The target was a DUF1579 domain-containing protein from Pseudoroseomonas.

Target sequence: MKTDIRDEHRWLHRLIGAWRFEGGCETEGEPSGRFEGRETVRGLGEAWIIGEGEGHSPEGQPHRSLMTLGYDPARGRFVGNFVSSMMTHQWVYEGGLSGETLVLDTMGPSFTGEDGLVAYQDIITFEADGVRRLTSRMRQNSGWKQVVEAVYRREG

Starting minibinder sequence: GQTPEELAGDQFQVAVMFHILGEDELKEIYEKAKKLVKENPDKDELRFTLSSGQKIKLTKAQFKLFAKRYRRRQRRKRRQ

Predicted structure:
Amino acid sequence: MKTDIRDEHRWLHRLIGAWRFEGGCETEGEPSGRFEGRETVRGLGEAWIIGEGEGHSPEGQPHRSLMTLGYDPARGRFVGNFVSSMMTHQWVYEGGLSGETLVLDTMGPSFTGEDGLVAYQDIITFEADGVRRLTSRMRQNSGWKQVVEAVYRREG
Amino acid sequence: GQTPEELAGDQFQVAVMFHILGEDELKEIYEKAKKLVKENPDKDELRFTLSSGQKIKLTKAQFKLFAKRYRRRQRRKRRQ
Repeated sequence: MKTDIRDEHRWLHRLIGAWRFEGGCETEGEPSGRFEGRETVRGLGEAWIIGEGEGHSPEGQPHRSLMTLGYDPARGRFVGNFVSSMMTHQWVYEGGLSGETLVLDTMGPSFTGEDGLVAYQDIITFEADGVRRLTSRMRQNSGWKQVVEAVYRREG
Repeated sequence: GQTPEELAGDQFQVAVMFHILGEDELKEIYEKAKKLVKENPDKDELRFTLSSGQKIKLTKAQFKLFAKRYRRRQRRKRRQ
């Protein structure tokens, strides 16, 4: 099997580097759970990137995470996964790119606690030099609802 | 990236519920969960379905946080 590096793979390489992030869920009149941490993204060859995250939850619990992203030309889709030291659910990604925005579709547990999996989108948008945004939204009956927003700033 | 599940402590999960659910749904959760706690003092897990069809599962610890936040929210709305 030969590695055929496409512009989509090169787009992912823009994520390579060291990042500091902060984010959370904002709610009216209440302190929301805010989190912060760091992410180091490196290449695994040219076809994949590997992101290693570390930080603390709003309750101060340390967490670590591993993200893998690539692009499968045969399917025309971005692919990957995300795992965390705080959960047993593997988030499996499939997604597409439009301009400066990567939309990663996935399935995961609901914030309302119901059994089974619900649809989510993790949305990565490059904004300014050294700045990108993560928006995560959950599918409800009435449409998409944003559950997380985080800003990543390149270190160095 | 960060996912909602990676950040899921009890306080964060409750905060997200207040962010994504409407006032009528929050009120219904409060009333139904409070009733279940009173009627089932030994049961930790609270399960019910809202009139909208939304399924809810909370532990007593999560409901304690939810109820505290809900009461504060109601007090603020009365002052406005």

Every structure and every effect on binding described here was predicted by computation, and none was measured.

## Trial 1: Glu5 and Phe12

The binder received histidine in place of both Glu5, which lay against target Trp91, and Phe12, which touched a patch including target Cys25, Pro58, Phe111 and Val148. The pair left the predicted hold on the target about as it was, and the starting design remained the running best. His5 met target His63, while His12 kept only target Gly24 and Phe111. The contacts did not explain why this smaller footprint was tolerated.

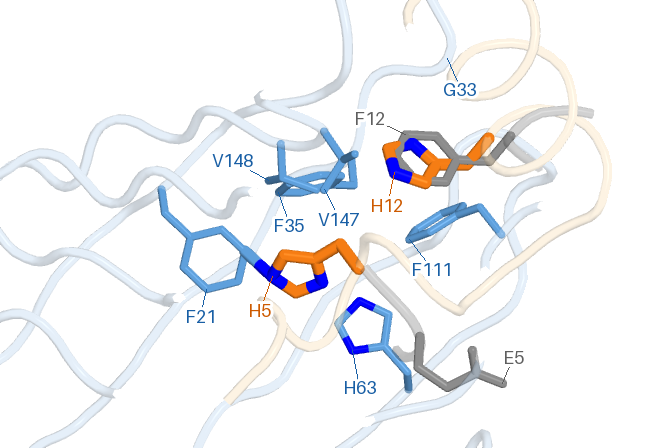
Histidine in place of binder Glu5 and Phe12, with old side chains gray, new ones orange and target residues, including His63 and Phe111, blue. Only one of the repeated predictions is pictured each time, with dashes for its possible hydrogen bonds; the text counts only contacts that most of the models share.

## Trial 2: Glu5 and Ile56

Lysine went in place of Glu5, beside target Trp91, and valine in place of Ile56, a strand residue resting on target Thr112. Predicted binding held roughly steady, and neither was kept. Lys5 found no lasting partner and Val56 only grazed the threonine, suggesting that neither original contact was essential in this pose.

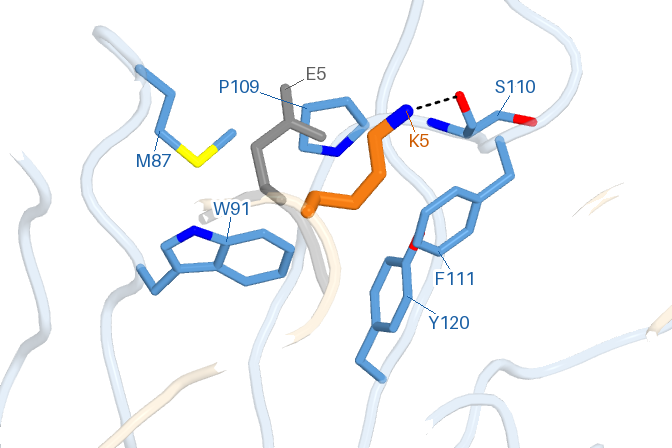
Lysine in place of binder Glu5, shown with target Met87, Trp91 and Phe111.

## Trial 3: Phe12 and Met17

This trial put isoleucine in place of Phe12, on the patch around target Phe111, and valine in place of Met17, which only brushed that ring. The result was a roughly equivalent predicted binder and was set aside. Ile12 touched target Phe35 and Pro58, Val17 stayed marginal, and binder Ala15 reached target Ser32. The new contacts may have offset those lost.

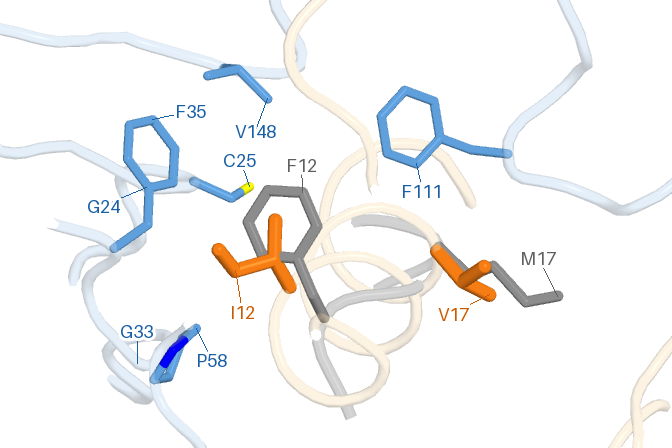
Isoleucine in place of binder Phe12 and valine in place of Met17, with target Phe35, Pro58 and Phe111.

## Trial 4: Leu7

Lysine went in place of Leu7, a first-helix residue lying against target Phe35. The modelled grip tightened greatly, and this became the running best. The binder shifted, bringing Lys7 against target Gln61, binder Pro4 against target Pro62, and binder Glu5 against target Ser85. A long side chain with a charged tip plausibly suited the polar glutamine, though the gain may have come from the repositioning as a whole.

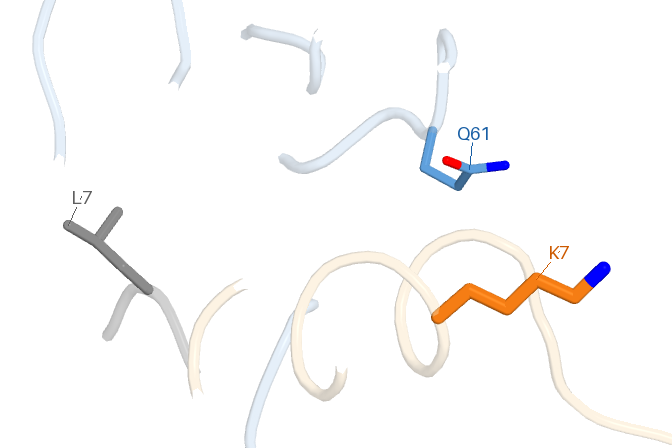
Lysine in place of binder Leu7 beside target Gln61, with the old binder laid onto the new pose.

## Trial 5: Glu6 and Lys7

The substitutions were glutamine in place of Glu6, which by now had no stable contact, and leucine in place of Lys7, which touched target Gln61. Together they sharply decreased predicted affinity and were dropped. Neither new residue held the target, the pose moved, and binder Pro4 left target Pro62. Given the previous trial, losing the lysine was the likelier cause, although Gln6 was not tested alone.

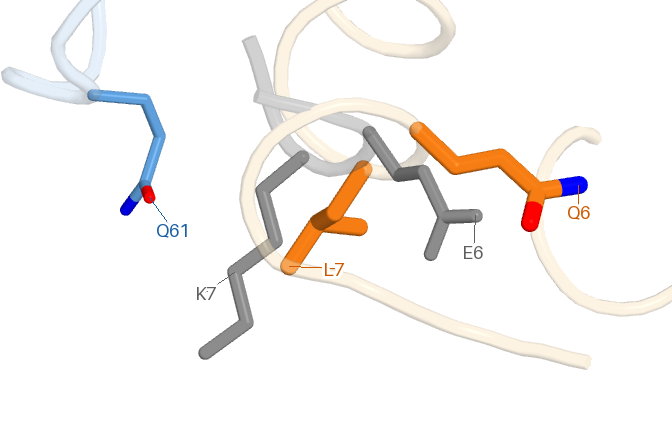
Glutamine in place of binder Glu6 and leucine in place of Lys7, with target Gln61.

## Trial 6: Gln11 and Ile56

Glutamate went in place of Gln11, which skimmed target Gly33, Ser57, Glu59 and Gln61, and methionine in place of Ile56, on target Thr112. The pair left the computed hold tighter, and both were carried forward. Glu11 formed a hydrogen bond with target Ser57, despite the like charge of target Glu59 nearby. Met56 lay along target Gly113 and Glu114, and binder Met17 settled on target Thr112. A carboxylate is a good acceptor for a serine hydroxyl, which may have helped, but the two substitutions were not separated.

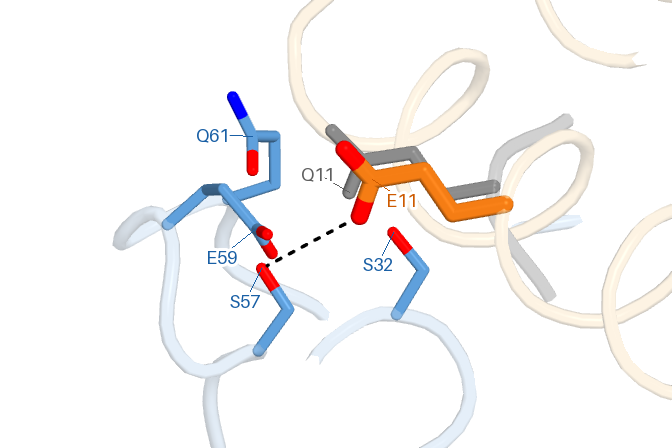
Glutamate in place of binder Gln11, with target Ser57, Glu59 and Gln61.

## Trial 7: Met17

With isoleucine in place of Met17, which rested on target Thr112, the design was predicted to be an inferior binder and was not kept. Ile17 touched target Phe111 instead, while binder Ile20 lost target Thr112 and binder Ala15 lost target Cys25. A shorter, branched side chain may have seated the helix less well against this target loop than flexible methionine did.

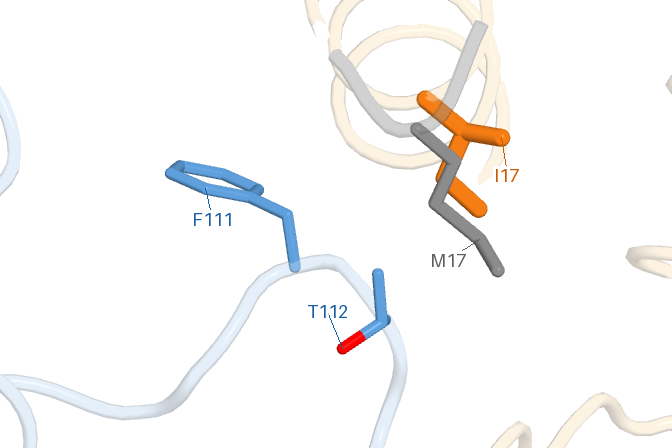
Isoleucine in place of binder Met17, with target Phe111 and Thr112.

## Trial 8: Met17

Next came leucine in place of Met17, at the same contact with target Thr112. The predicted grip loosened, so methionine stayed. Leu17 reached both target Phe111 and Thr112, but binder Ile20 lost target Thr112 and Val147. As with isoleucine, binder Glu5 also left target Pro62, so the cost may have lain in adjustments along the helix.

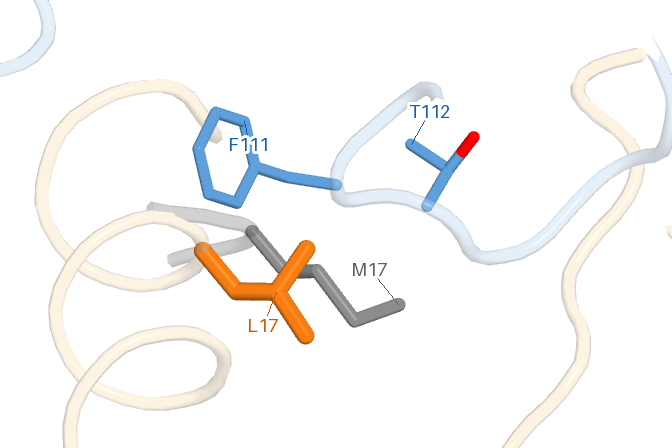
Leucine in place of binder Met17, with target Phe111 and Thr112.

## Trial 9: Phe12

Methionine went in place of Phe12, which now sat against target Phe111 and Val148. The substitution decreased computed affinity and was discarded. Met12 touched target Phe35 and Phe111, while binder Ala15 and Val16 both lost target Cys25. The ring may have helped seat this particular pose, since histidine and isoleucine had been tolerated in paired substitutions on the starting design.

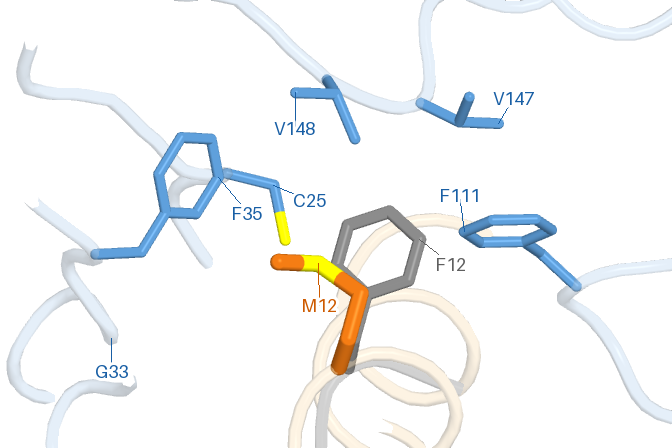
Methionine in place of binder Phe12, with target Cys25, Phe35, Phe111 and Val148.

## Trial 10: Val14, Met17 and His19

This trial combined alanine in place of Val14, which had no lasting contact, leucine in place of Met17, on target Thr112, and valine in place of His19. The histidine had touched target Cys25 and Glu26 and hydrogen-bonded to the backbone of target Gln146. The set left the predicted hold tighter, and all three entered the running best.

In a shifted pose, Val19 nestled against target Cys25, Lys145 and Val147, Leu17 kept target Thr112, and Ala14 remained free of the target. Binder Glu11 gained a hydrogen bond to the backbone of target Glu59 and no longer sat close to its charge. Valine plausibly suited its largely nonpolar surroundings. Because Leu17 alone had been unfavorable, the gain probably required one or both of its companions.

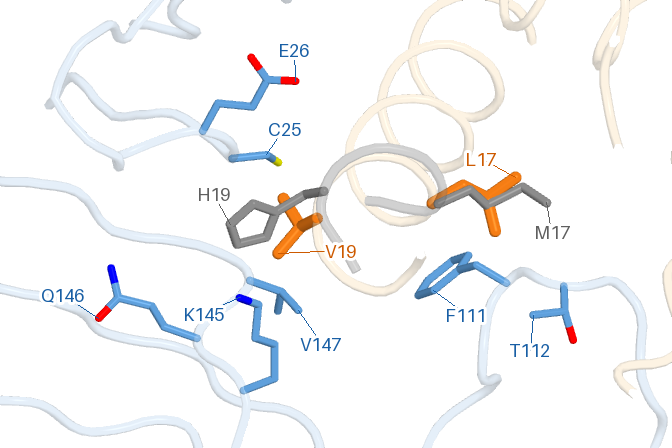
Valine in place of binder His19 and leucine in place of Met17, with target Cys25, Thr112, Lys145 and Val147.

## Trial 11: Arg69

Lysine went in place of Arg69, a third-helix residue then without a stable partner. Modelled binding held about steady, and arginine was retained. Lys69 only brushed target Glu30, so exchanging one positive side chain for another probably changed little.

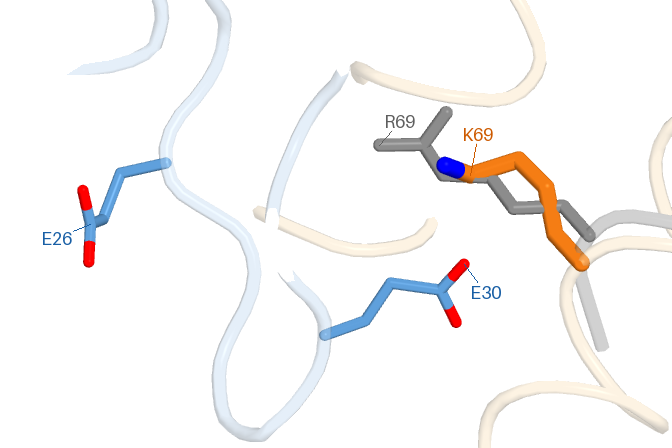
Lysine in place of binder Arg69, with target Glu26 and Glu30.

## Trial 12: Glu5

With methionine in place of Glu5, which lay against target Ser85, the design was predicted to be a far inferior binder and was dropped. Met5 lodged among target Phe35, His56, Ser57 and His63, and the pose shifted. Binder Pro4, Lys7 and Glu11 lost their respective links to target Pro62, Gln61 and Ser57. The nonpolar side chain apparently found a site of its own at the expense of the existing arrangement.

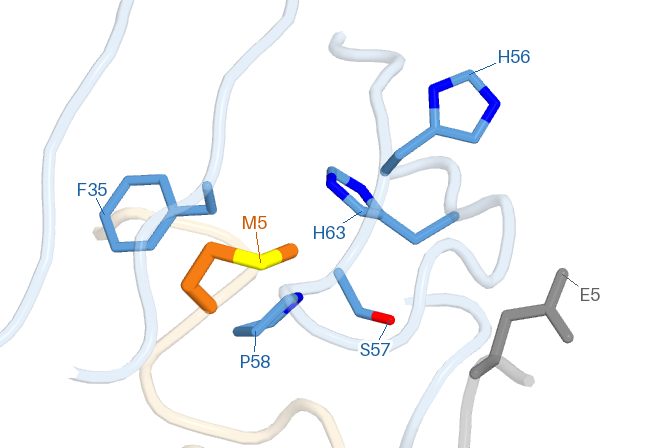
Methionine in place of binder Glu5, with target Phe35, His56, Ser57 and His63 and the old binder laid onto the new pose.

## Trial 13: Val19 and Arg76

Leucine went in place of Val19, which touched target Cys25, Lys145 and Val147, and lysine in place of Arg76, which had no persistent contact. The computed grip loosened, and neither was kept. Leu19 lost target Lys145, and Lys76 merely skimmed target Glu28 to Glu30. Binder Glu11 lost its bond to the backbone of target Glu59 and approached that residue's charge, though binder Arg72 gained a salt bridge to target Glu30. Leucine's extra bulk may have been responsible, but it was not tested alone.

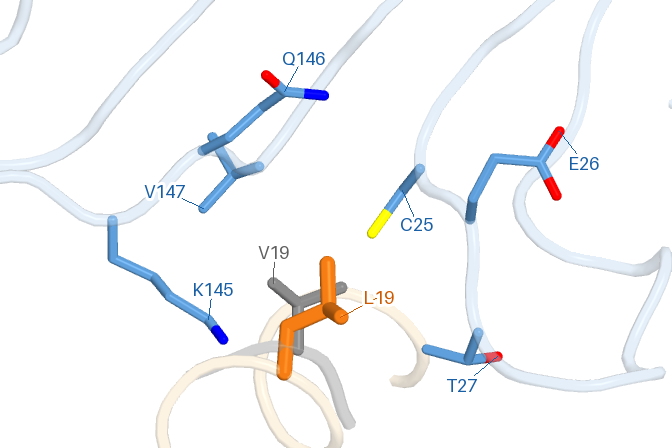
Leucine in place of binder Val19, with target Cys25, Lys145 and Val147.

## Trial 14: Glu11, Gln13 and Arg79

The binder took glutamine in place of Glu11, asparagine in place of Gln13 and alanine in place of Arg79. Glu11 had hydrogen-bonded to target Ser57 and the backbone of target Glu59, Gln13 had bonded to the backbone of target Phe111, and Arg79 had no steady partner. The set greatly decreased predicted affinity and was discarded. All those hydrogen bonds disappeared, although Asn13 still touched target Phe111, and Ala79 remained unengaged. Both the missing carboxylate and the shorter amide may have contributed.

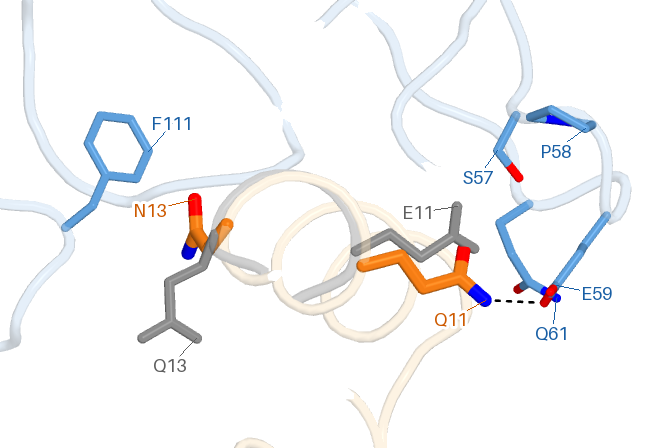
Glutamine in place of binder Glu11 and asparagine in place of Gln13, with target Ser57, Glu59 and Phe111.

## Trial 15: Arg73

Glutamine in place of Arg73, which made no lasting contact, left the expected hold much as it was, and the running best stood. Gln73 only grazed target Glu30, suggesting that the positive charge here had contributed little.

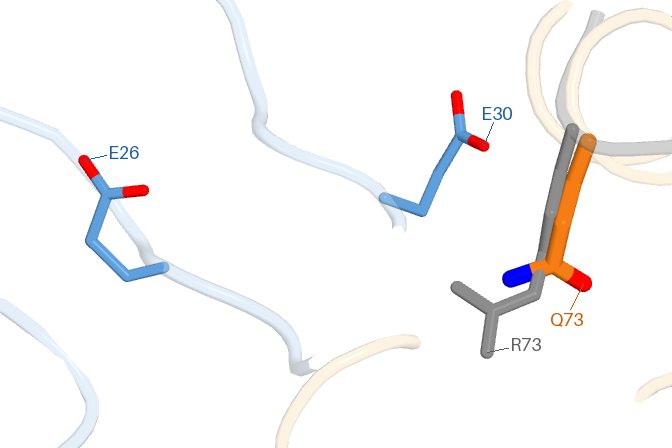
Glutamine in place of binder Arg73, with target Glu26 and Glu30.

## Trial 16: Arg72

Lysine went in place of Arg72, which lightly touched target Glu59. Predicted binding stayed about level with the running best, and the substitution was not adopted. Lys72 had no stable partner, consistent with a peripheral position in this pose.

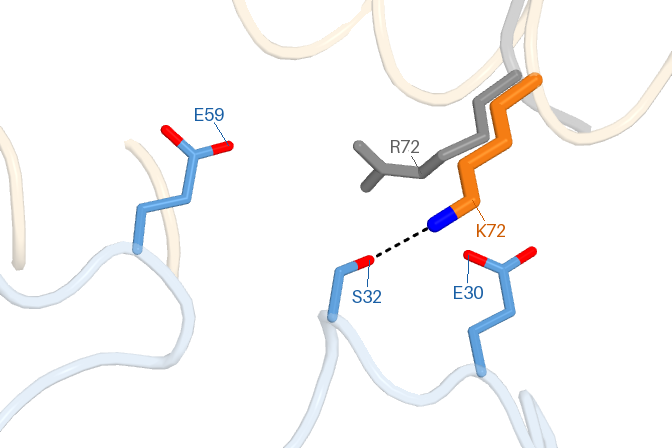
Lysine in place of binder Arg72, with target Glu30, Ser32 and Glu59.

## Trial 17: Glu11, Lys57 and Arg72

Aspartate went in place of Glu11, the partner of target Ser57 and Glu59, alanine in place of Lys57, whose backbone bonded to that of target Thr112, and phenylalanine in place of Arg72, at the edge of target Glu59. With these installed, the modelled binder was inferior and was not kept. Asp11 lost the hydrogen bonds and sat near the negative charge of target Glu59. Ala57 preserved the backbone bond, and Phe72 met target Pro31. Aspartate's shorter reach was a likely cause, though not an isolated one.

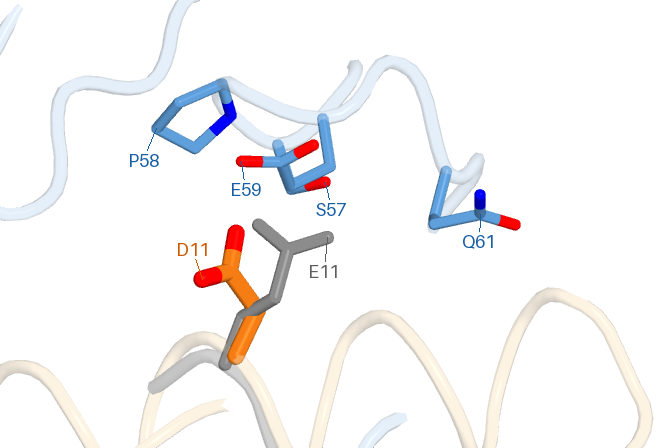
Aspartate in place of binder Glu11, with target Ser57, Pro58 and Glu59.

## Trial 18: Glu5, Phe18 and Arg72

This trial put leucine in place of Glu5, on target Ser85, glutamate in place of Phe18, which had no firm target contact, and asparagine in place of Arg72, which brushed target Glu59. The predicted grip loosened greatly, and none was adopted. Leu5 still touched target Ser85, Glu18 skimmed target Thr27 and Ser32, and Asn72 found no partner. Binder Glu11 traded its bond to the backbone of target Glu59 for a like-charge approach, and binder Val19 left target Lys145. These losses may have mattered, but the contacts did not reveal which substitution caused them.

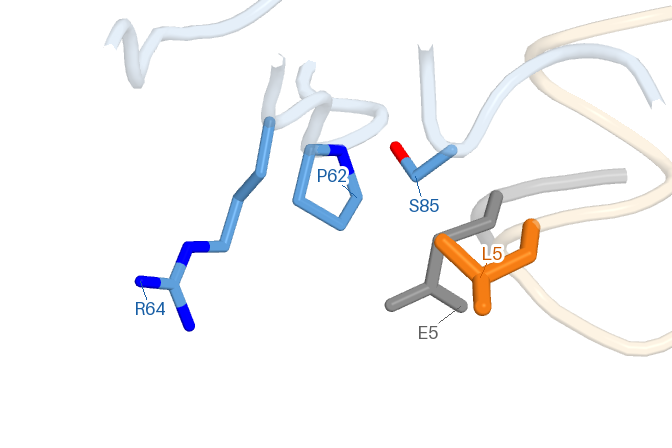
Leucine in place of binder Glu5, with target Pro62, Arg64 and Ser85.

## The overall best and what the target favored

The best design came from trial 10: GQTPEEKAGDEFQAAVLFVILGEDELKEIYEKAKKLVKENPDKDELRFTLSSGQKMKLTKAQFKLFAKRYRRRQRRKRRQ

It carried Lys7, Glu11, Ala14, Leu17, Val19 and Met56, and was predicted to bind far better than the start, with a confidently modelled interface.

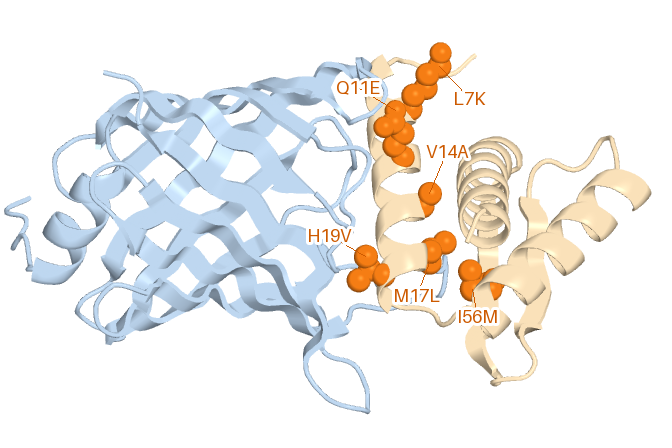
The final complex, with the target pale blue, the binder pale orange and side chains that differ from the start as orange spheres.

The predictions favored an interface carried mainly by the binder's first helix. Toward its beginning, they preferred lysine at position 7, against target Gln61, and glutamate at 11, long enough to bond with target Ser57 and the backbone of target Glu59. Position 5 was best left polar: histidine and lysine were tolerated in early combinations, whereas methionine alone and leucine in combination brought large predicted losses.

Further along, the favored design placed binder Phe12 against target Cys25, Met87, Phe111 and Val148, with binder Gln13 bonded to the backbone of target Phe111. It also had a compact nonpolar residue at 19, between target Cys25, Lys145 and Val147. Position 17, on target Thr112, depended on context, with methionine preferred in single substitutions and leucine accepted alongside binder Ala14 and Val19.

The binder's second strand held the loop around target Thr112 through Gln54, Met56 and the backbone of position 57, while single substitutions at third-helix positions 69, 72 and 73 made little predicted difference. The predictions argued against leucine at 7, methionine at 12 and isoleucine at 17. Less certainly, because these changes came in combinations, they also disfavored shortening or neutralizing binder Glu11, shortening Gln13 and enlarging Val19.